# Tuning a minibinder against a PTS sugar transporter

The target was a PTS sugar transporter from Actinomycetes.

Target sequence: MRYRDETDPQRAARLHAKTREKDMATKAEKIVAGLGGIENIDEIEGCITRLRTEVHDASKVDEAALKAAGAHGVVKMGTAIQVVIGTDADPIAADIEDMM

Starting binder sequence: PRRRRIYYDYYEDQYIDDPEYLKKNAPPGIYVKVFKFKSKNEAEEALEKEVEEAEENDDGDYDILVLKKKDGRYVLIVAYRPYPQ

Structure prediction before any mutation:
């Protein structure tokens, strides 16, 4: 039991997650959460000032969370979701694509 | 996948907060203009003119967008990123 705790990769991952929470979620991570999590994102593209996305389930999209992440506007057209995030849209889209 | 050079959209029932932030915080190499109109027709005409100019100028990438403010005005945002020289 104690030896398993020292070598348990799941415990080590939880400790790293706690340390990372102290450093706050990145802007890209906050936007993913507002879009319903990484598994809810079908497509994403940066467009100078906005993220253009297709999601699987639009009911999981949290506009208030997206605005808290820095969105100045959120467009919902069925499952097509656009986030007017600012002129850092292309770097953010790249970060999210790396998570996918 | 290959990106389009020009994006443009018009949304009558979708809102933007603080559009001037985009203009004030544009980094070098990205240029943002923000216009406000009282009428839908003026905003549509302005969007069409910006799209036509972007199509005629093969000089960079454009994102051209109309949204509303909560005060009922229409906001046209033109973002432009010229190709490197």
């Amino acid at each position: 039991m104690r030896y398993r705790d020292e070598t348990d990769p799941q415990r080590a991952a939880r400790l790293h997650a706690k340390t990372r929470e102290k450093d706050m979620a990145t802007k890209a991570e906050k936007i993913v959460a507002g879009l319903g999590g990484i598994e809810n994102i079908d497509e994403i593209e940066g467009c100078i000032t906005r993220l253009r996305t297709e999601v699987h389930d639009a009911s999981k999209v949290d506009e208030a969370a997206l605005k808290a992440a820095g969105a100045h506007g959120v467009v919902k057209m069925g499952t097509a979701i656009q986030v007017v995030i600012g002129t850092d849209a292309d770097p953010i889209a790249a970060d999210i694509e790396d998570m996918m | 996948p290959r990106r389009r050079r020009i994006y443009y959209d018009y949304y009558e029932d979708q809102y933007i907060d603080d559009p001037e932030y985009l203009k004030k915080n544009a980094p070098p190499g990205i240029y943002v203009k923000v216009f406000k109109f009282k009428s839908k027709n003026e905003a549509e005409e302005a969007l069409e003119k910006e799209v036509e100019e972007a199509e005629e100028n093969d000089d960079g990438d454009y994102d051209i967008l109309v949204l509303k403010k909560k005060d009922g005005r229409y906001v046209l945002i033109v973002a432009y990123r010229p190709y490197p020289q």

Nothing was measured in a laboratory: all structures and effects on binding are computed predictions.

## 1. Positions 11 and 21

The first design changed the binder's Y to F at position 11 and Y to E at position 21, and computed binding went up. On strand 1, F11 kept its contact with target V75 and traded packing and a hydrogen bond with Q82 for packing against M77. In helix 1, E21 touched target H72, as the tyrosine had. Neither change could be credited alone, and both passed into the current lead.

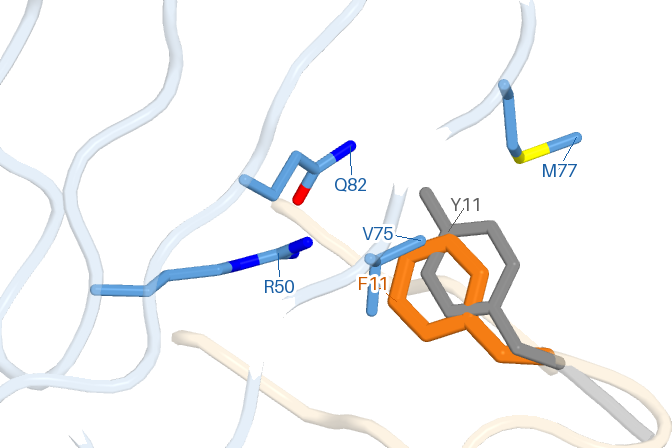
Y to F at position 11, with the old side chain gray, the new one orange, and target R50, V75, M77 and Q82 blue. Throughout, dashed lines are the polar contacts of just the one model drawn; the text counts only contacts that most of the models share.

## 2. Position 11

Changing F to I at position 11 was predicted to weaken binding greatly. Isoleucine reached target V75 but not M77, suggesting that it was too short to span this nonpolar patch. Binder D17 also lost its links to target K67 and H72.

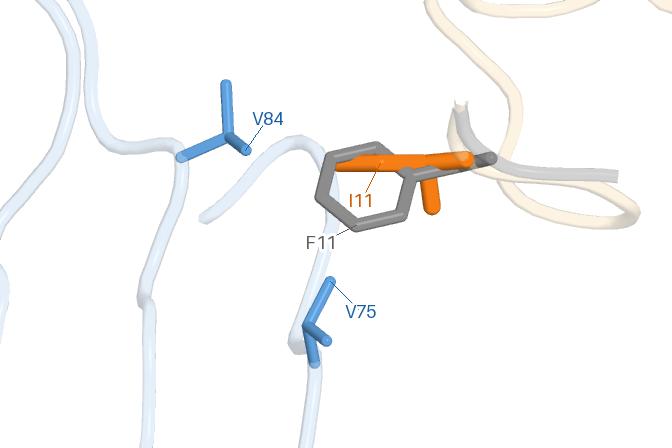
F to I at position 11 near target V75 and V84, with the old binder overlaid on the new pose.

## 3. Position 11

With F to Y at position 11, the design was a poorer predicted binder than the current lead. Tyrosine touched target V75 and M77 and regained its hydrogen bond to Q82. Only a hydroxyl distinguished the two designs, so stripping water from that group may have cost more than the bond returned.

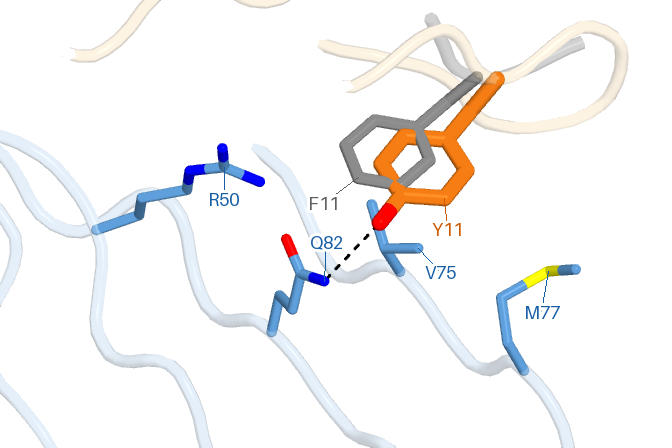
F to Y at position 11, with target R50, V75, M77 and Q82.

## 4. Position 9

D to W at position 9 was computed to be highly unfavorable. The aspartate, on strand 1, had formed salt bridges with target R50 and R52, whereas tryptophan only grazed R50 and V75. A bulky neutral ring was apparently no substitute for a charge matched to two arginines.

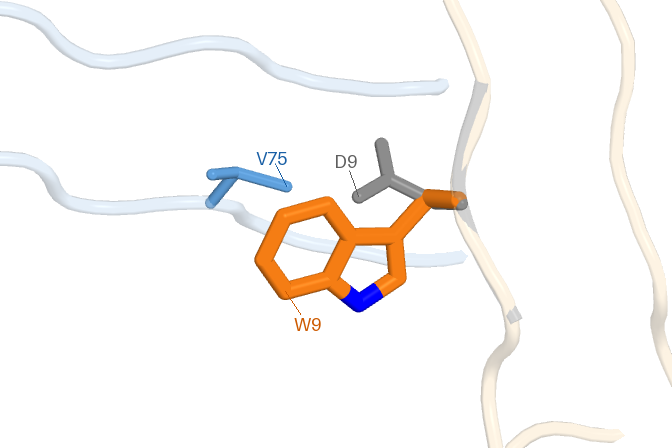
D to W at position 9 near target V75, with the old binder overlaid on the new pose.

## 5. Position 9

After a change of D to R at position 9, computed binding went down. Arginine rested against target M77, but both salt bridges disappeared. A positive side chain probably suited the neighborhood of target R50 and R52 poorly.

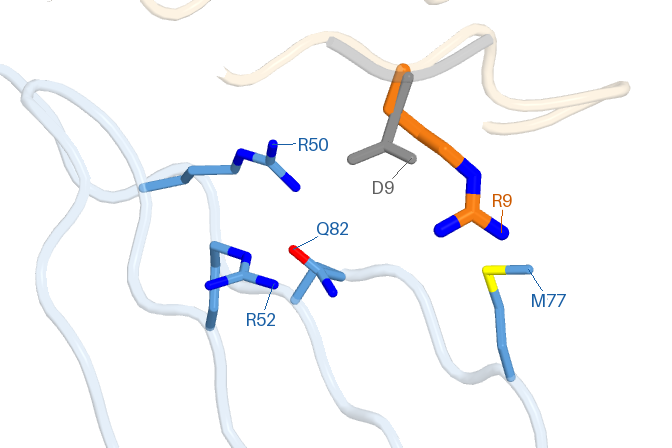
D to R at position 9, with target R50, R52, M77 and Q82.

## 6. Positions 9 and 63

Together, D to E at position 9 and D to L at position 63 were predicted to diminish binding sharply. Binder D63, on strand 4, had lain against target C47 and I48 and, like D9, formed a salt bridge with R50. The new design could not be placed reliably on the target. Lengthening one acid and removing the other may have disrupted this charge pairing, but their effects could not be separated.

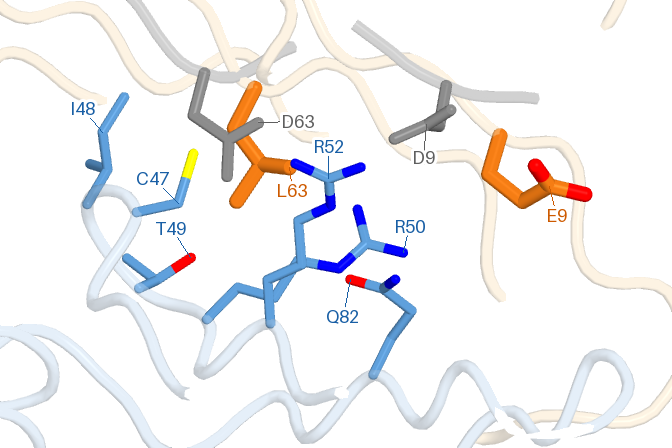
D to E at position 9 and D to L at position 63, with target C47, I48, R50 and R52.

## 7. Positions 26 and 81

A to S at position 26 and R to N at position 81 left computed binding about the same. Either residue at loop position 26 only brushed target T87. On strand 5, N81 gave up the salt bridge to target D90 and most contact with I48. New contacts, binder R5 with target E45 and binder L22 with target V84, may have compensated. Neither change was kept.

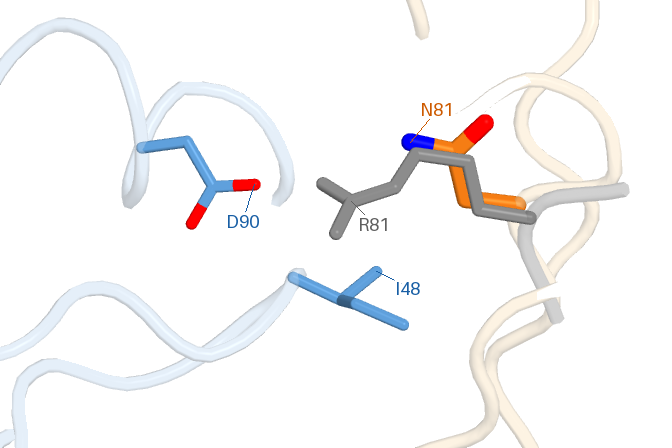
R to N at position 81, with target I48 and D90.

## 8. Position 22

Changing L to I at position 22 was predicted to strengthen binding. This helix 1 residue still touched target H72 and G86 and now also reached T49, although binder E21 lost contact with H72. Branching closer to the backbone seemed to fit this surface more closely. The design became the current lead.

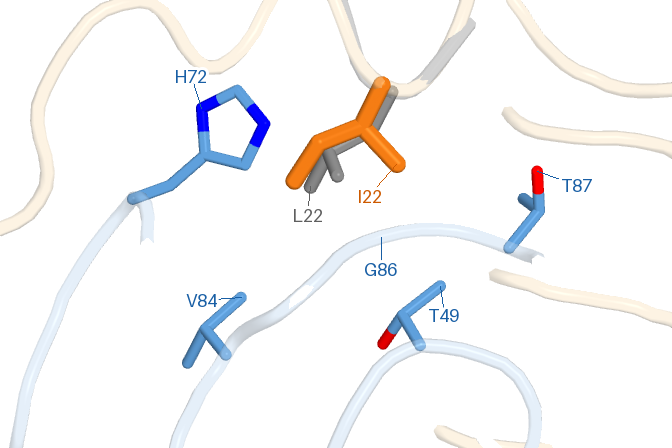
L to I at position 22, with target T49, H72, V84, G86 and T87.

## 9. Position 79

A to I at position 79 gave a much poorer predicted binder. The alanine on strand 5 had sat against target I48. Isoleucine also reached T49, but binder I22 lost target G86, and binder N25 lost its backbone hydrogen bond to target T87. The extra bulk may have wedged the surfaces apart.

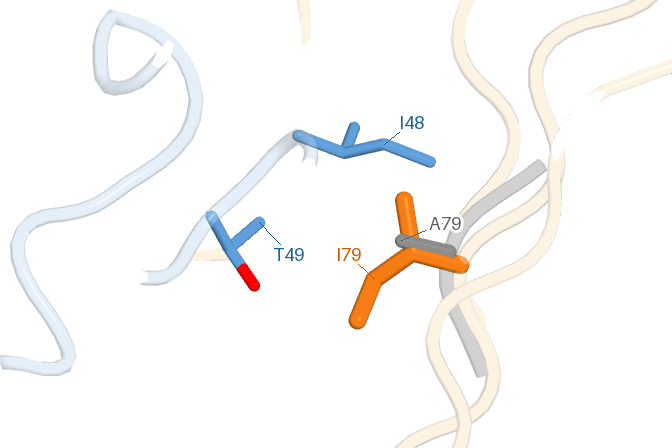
A to I at position 79, with target I48 and T49.

## 10. Position 22

With I to N at position 22, computed binding went down steeply. Asparagine formed hydrogen bonds with target T87 but abandoned T49, H72 and G86. The binder shifted, separating its Y7, F11 and Q14 from their former interactions with target E45, M77 and V75, respectively. Isoleucine's fit had probably helped set the whole pose.

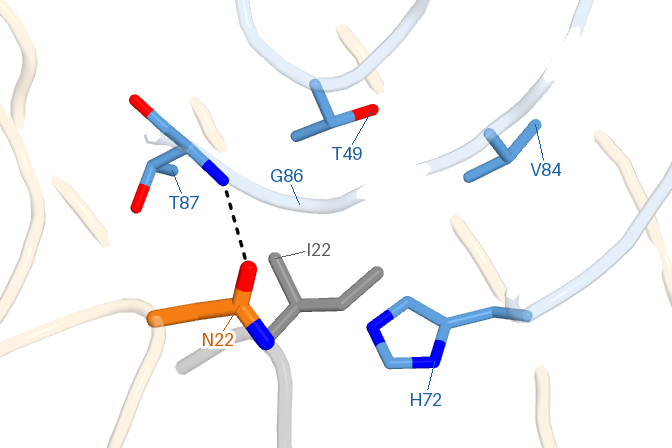
I to N at position 22, with target T49, H72, G86 and T87.

## 11. Position 79

A to N at position 79 was computed to be strongly unfavorable. Asparagine touched target I48 and T49 and added a hydrogen bond to T49. These contacts did not explain the result, though a shortage of room was plausible.

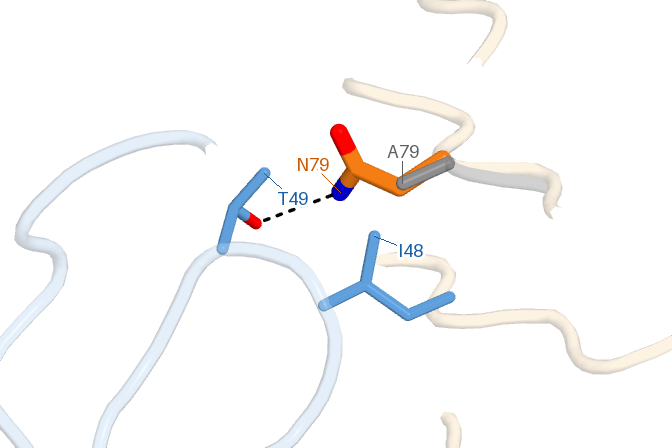
A to N at position 79, with target I48 and T49.

## 12. Position 17

Changing D to L at position 17 was predicted to diminish binding greatly. In this binder loop, aspartate had made a salt bridge to target K67 and two hydrogen bonds from its backbone to H72. Leucine lay against both residues but kept only the bond between backbones. A nonpolar side chain may have supported the polar pairing with H72 poorly.

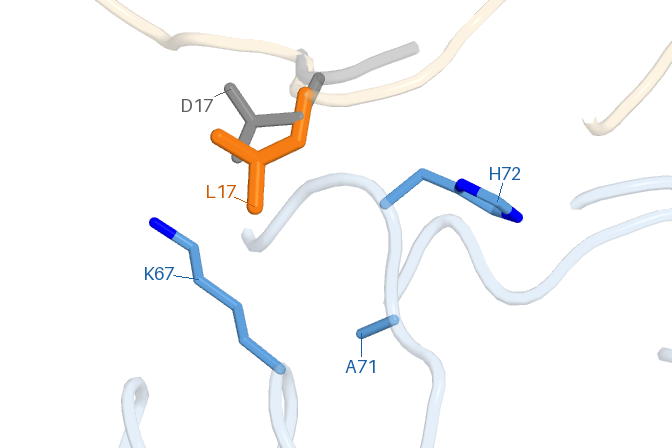
D to L at position 17, with target K67, A71 and H72.

## 13. Position 79

A to L at position 79 was predicted to weaken binding severely. Leucine contacted target I48 and T49, but the binder moved, losing its hydrogen bond to target E45 and contacts with M77 and V75. Since polar and nonpolar replacements fared alike, size was the likely problem.

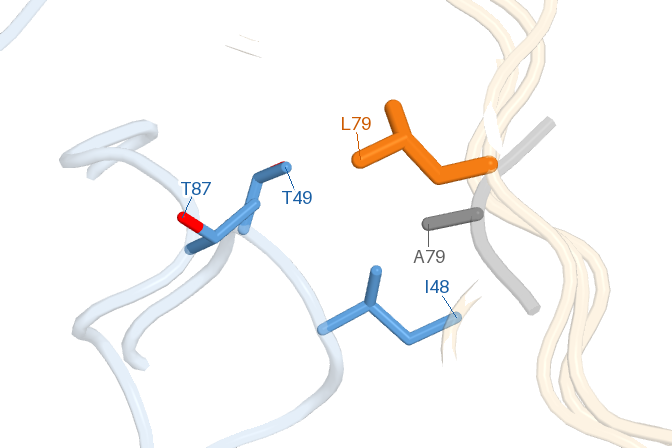
A to L at position 79, with target I48, T49 and T87.

## 14. Positions 16 and 22

The design combining I to D at position 16 with I to N at position 22 was a far poorer predicted binder. On strand 2, I16 had leaned on target H72, whereas D16 found no stable partner. N22 again turned to target T87, and the pose shifted. Because N22 alone had been very unfavorable, the cost of D16 remained unknown.

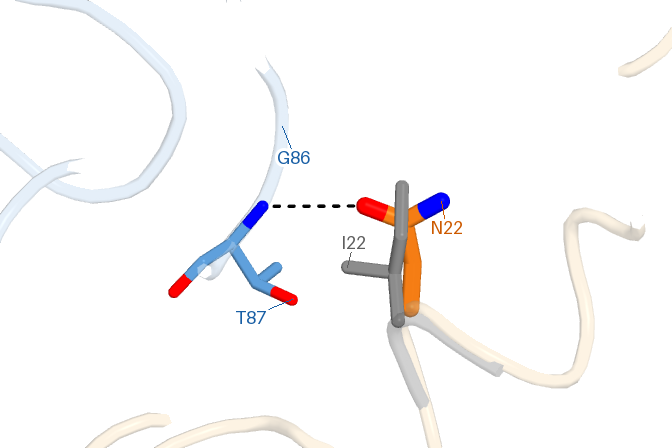
I to N at position 22 near target G86 and T87, with the old binder overlaid on the new pose.

## 15. Position 22

After I to F at position 22, computed binding went down sharply. The ring kept target T49, H72 and G86 and added T87, yet the binder shifted and again lost interactions with target E45, V75 and M77. Being hydrophobic was apparently insufficient here without a matching size and shape.

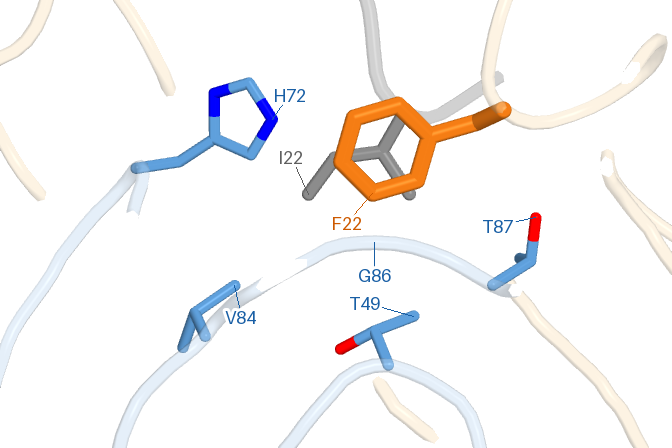
I to F at position 22, with target T49, H72, G86 and T87.

## 16. Position 11

F to Y at position 11, now in a binder carrying I22, was computed to be unfavorable. Tyrosine again added a hydrogen bond to target Q82, while binder D63 lost its packing against target R50. The preference for phenylalanine thus held in both backgrounds.

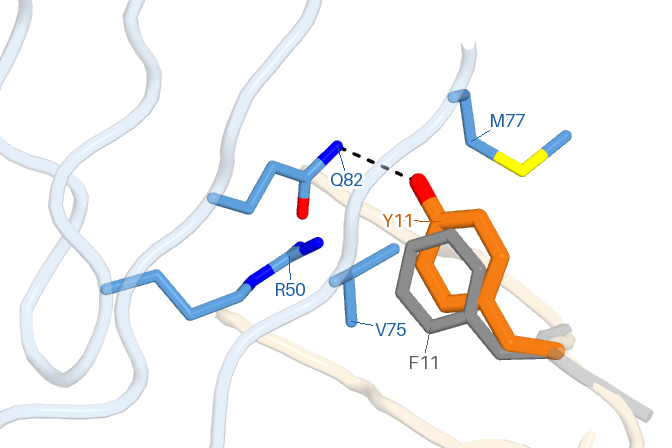
F to Y at position 11, with target R50, V75, M77 and Q82.

## 17. Position 17

D to T at position 17 was predicted to boost binding. Threonine surrendered the salt bridge to target K67, but kept both backbone hydrogen bonds to target H72 and added one from its hydroxyl to the H72 backbone. Pairing with H72 therefore seemed to matter more than charge. T17 joined the current lead.

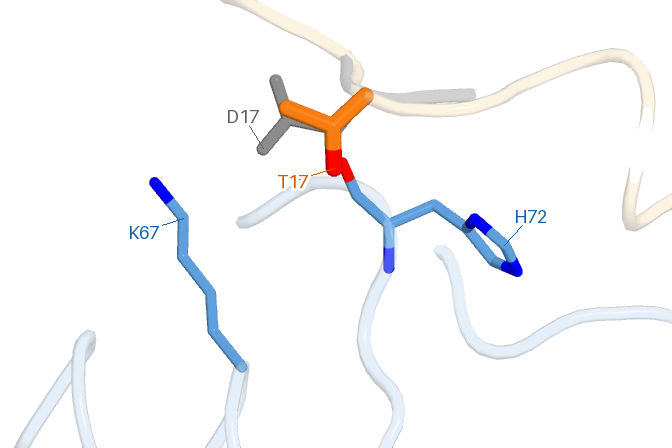
D to T at position 17, with target K67 and H72.

## 18. Position 22

Changing I to L at position 22 was predicted to weaken binding. Leucine held target H72 and G86 but lost T49, supporting the inference that this contact gave isoleucine its advantage. I22 stayed.

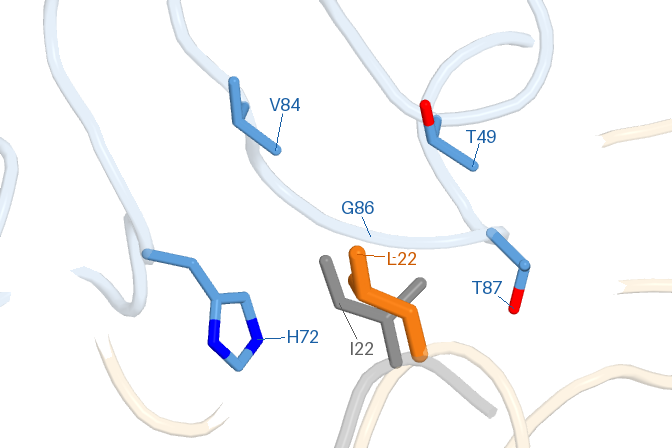
I to L at position 22, with target T49, H72, G86 and T87.

## What this target wants from a binder

Design 17 was the best overall and a far better predicted binder than the start. It carried Y to F at position 11, D to T at position 17, Y to E at position 21 and L to I at position 22, although the change at 21 was never tried alone.

Final sequence: PRRRRIYYDYFEDQYITDPEEIKKNAPPGIYVKVFKFKSKNEAEEALEKEVEEAEENDDGDYDILVLKKKDGRYVLIVAYRPYPQ

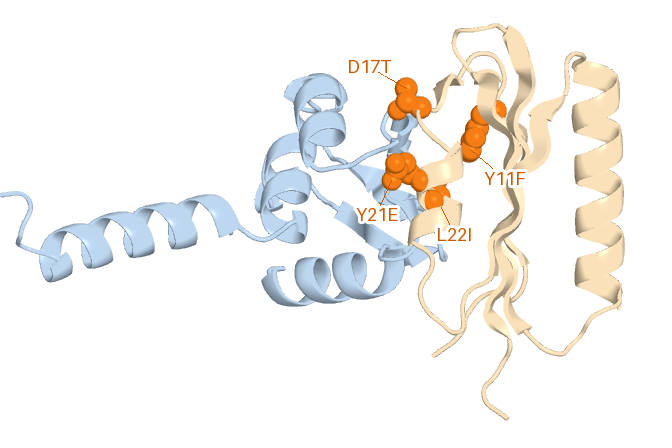
The final complex, with the target pale blue, the binder pale orange, and side chains that differ from the start as orange spheres.

The predictions favored closely fitted nonpolar side chains at three binder positions: phenylalanine at 11 across target V75 and M77, isoleucine at 22 against target T49, H72 and G86, and a small alanine at 79 beside target I48. They also favored threonine at 17, hydrogen-bonded to target H72, and aspartates at 9 and 63 facing target R50, though position 63 was only changed as part of a pair.

They disfavored larger residues at 79, asparagine or phenylalanine at 22, leucine at 17, isoleucine or tyrosine at 11, and bulky or positive residues at 9. An extra local contact often brought no predicted gain, especially when the binder shifted and gave up interactions elsewhere.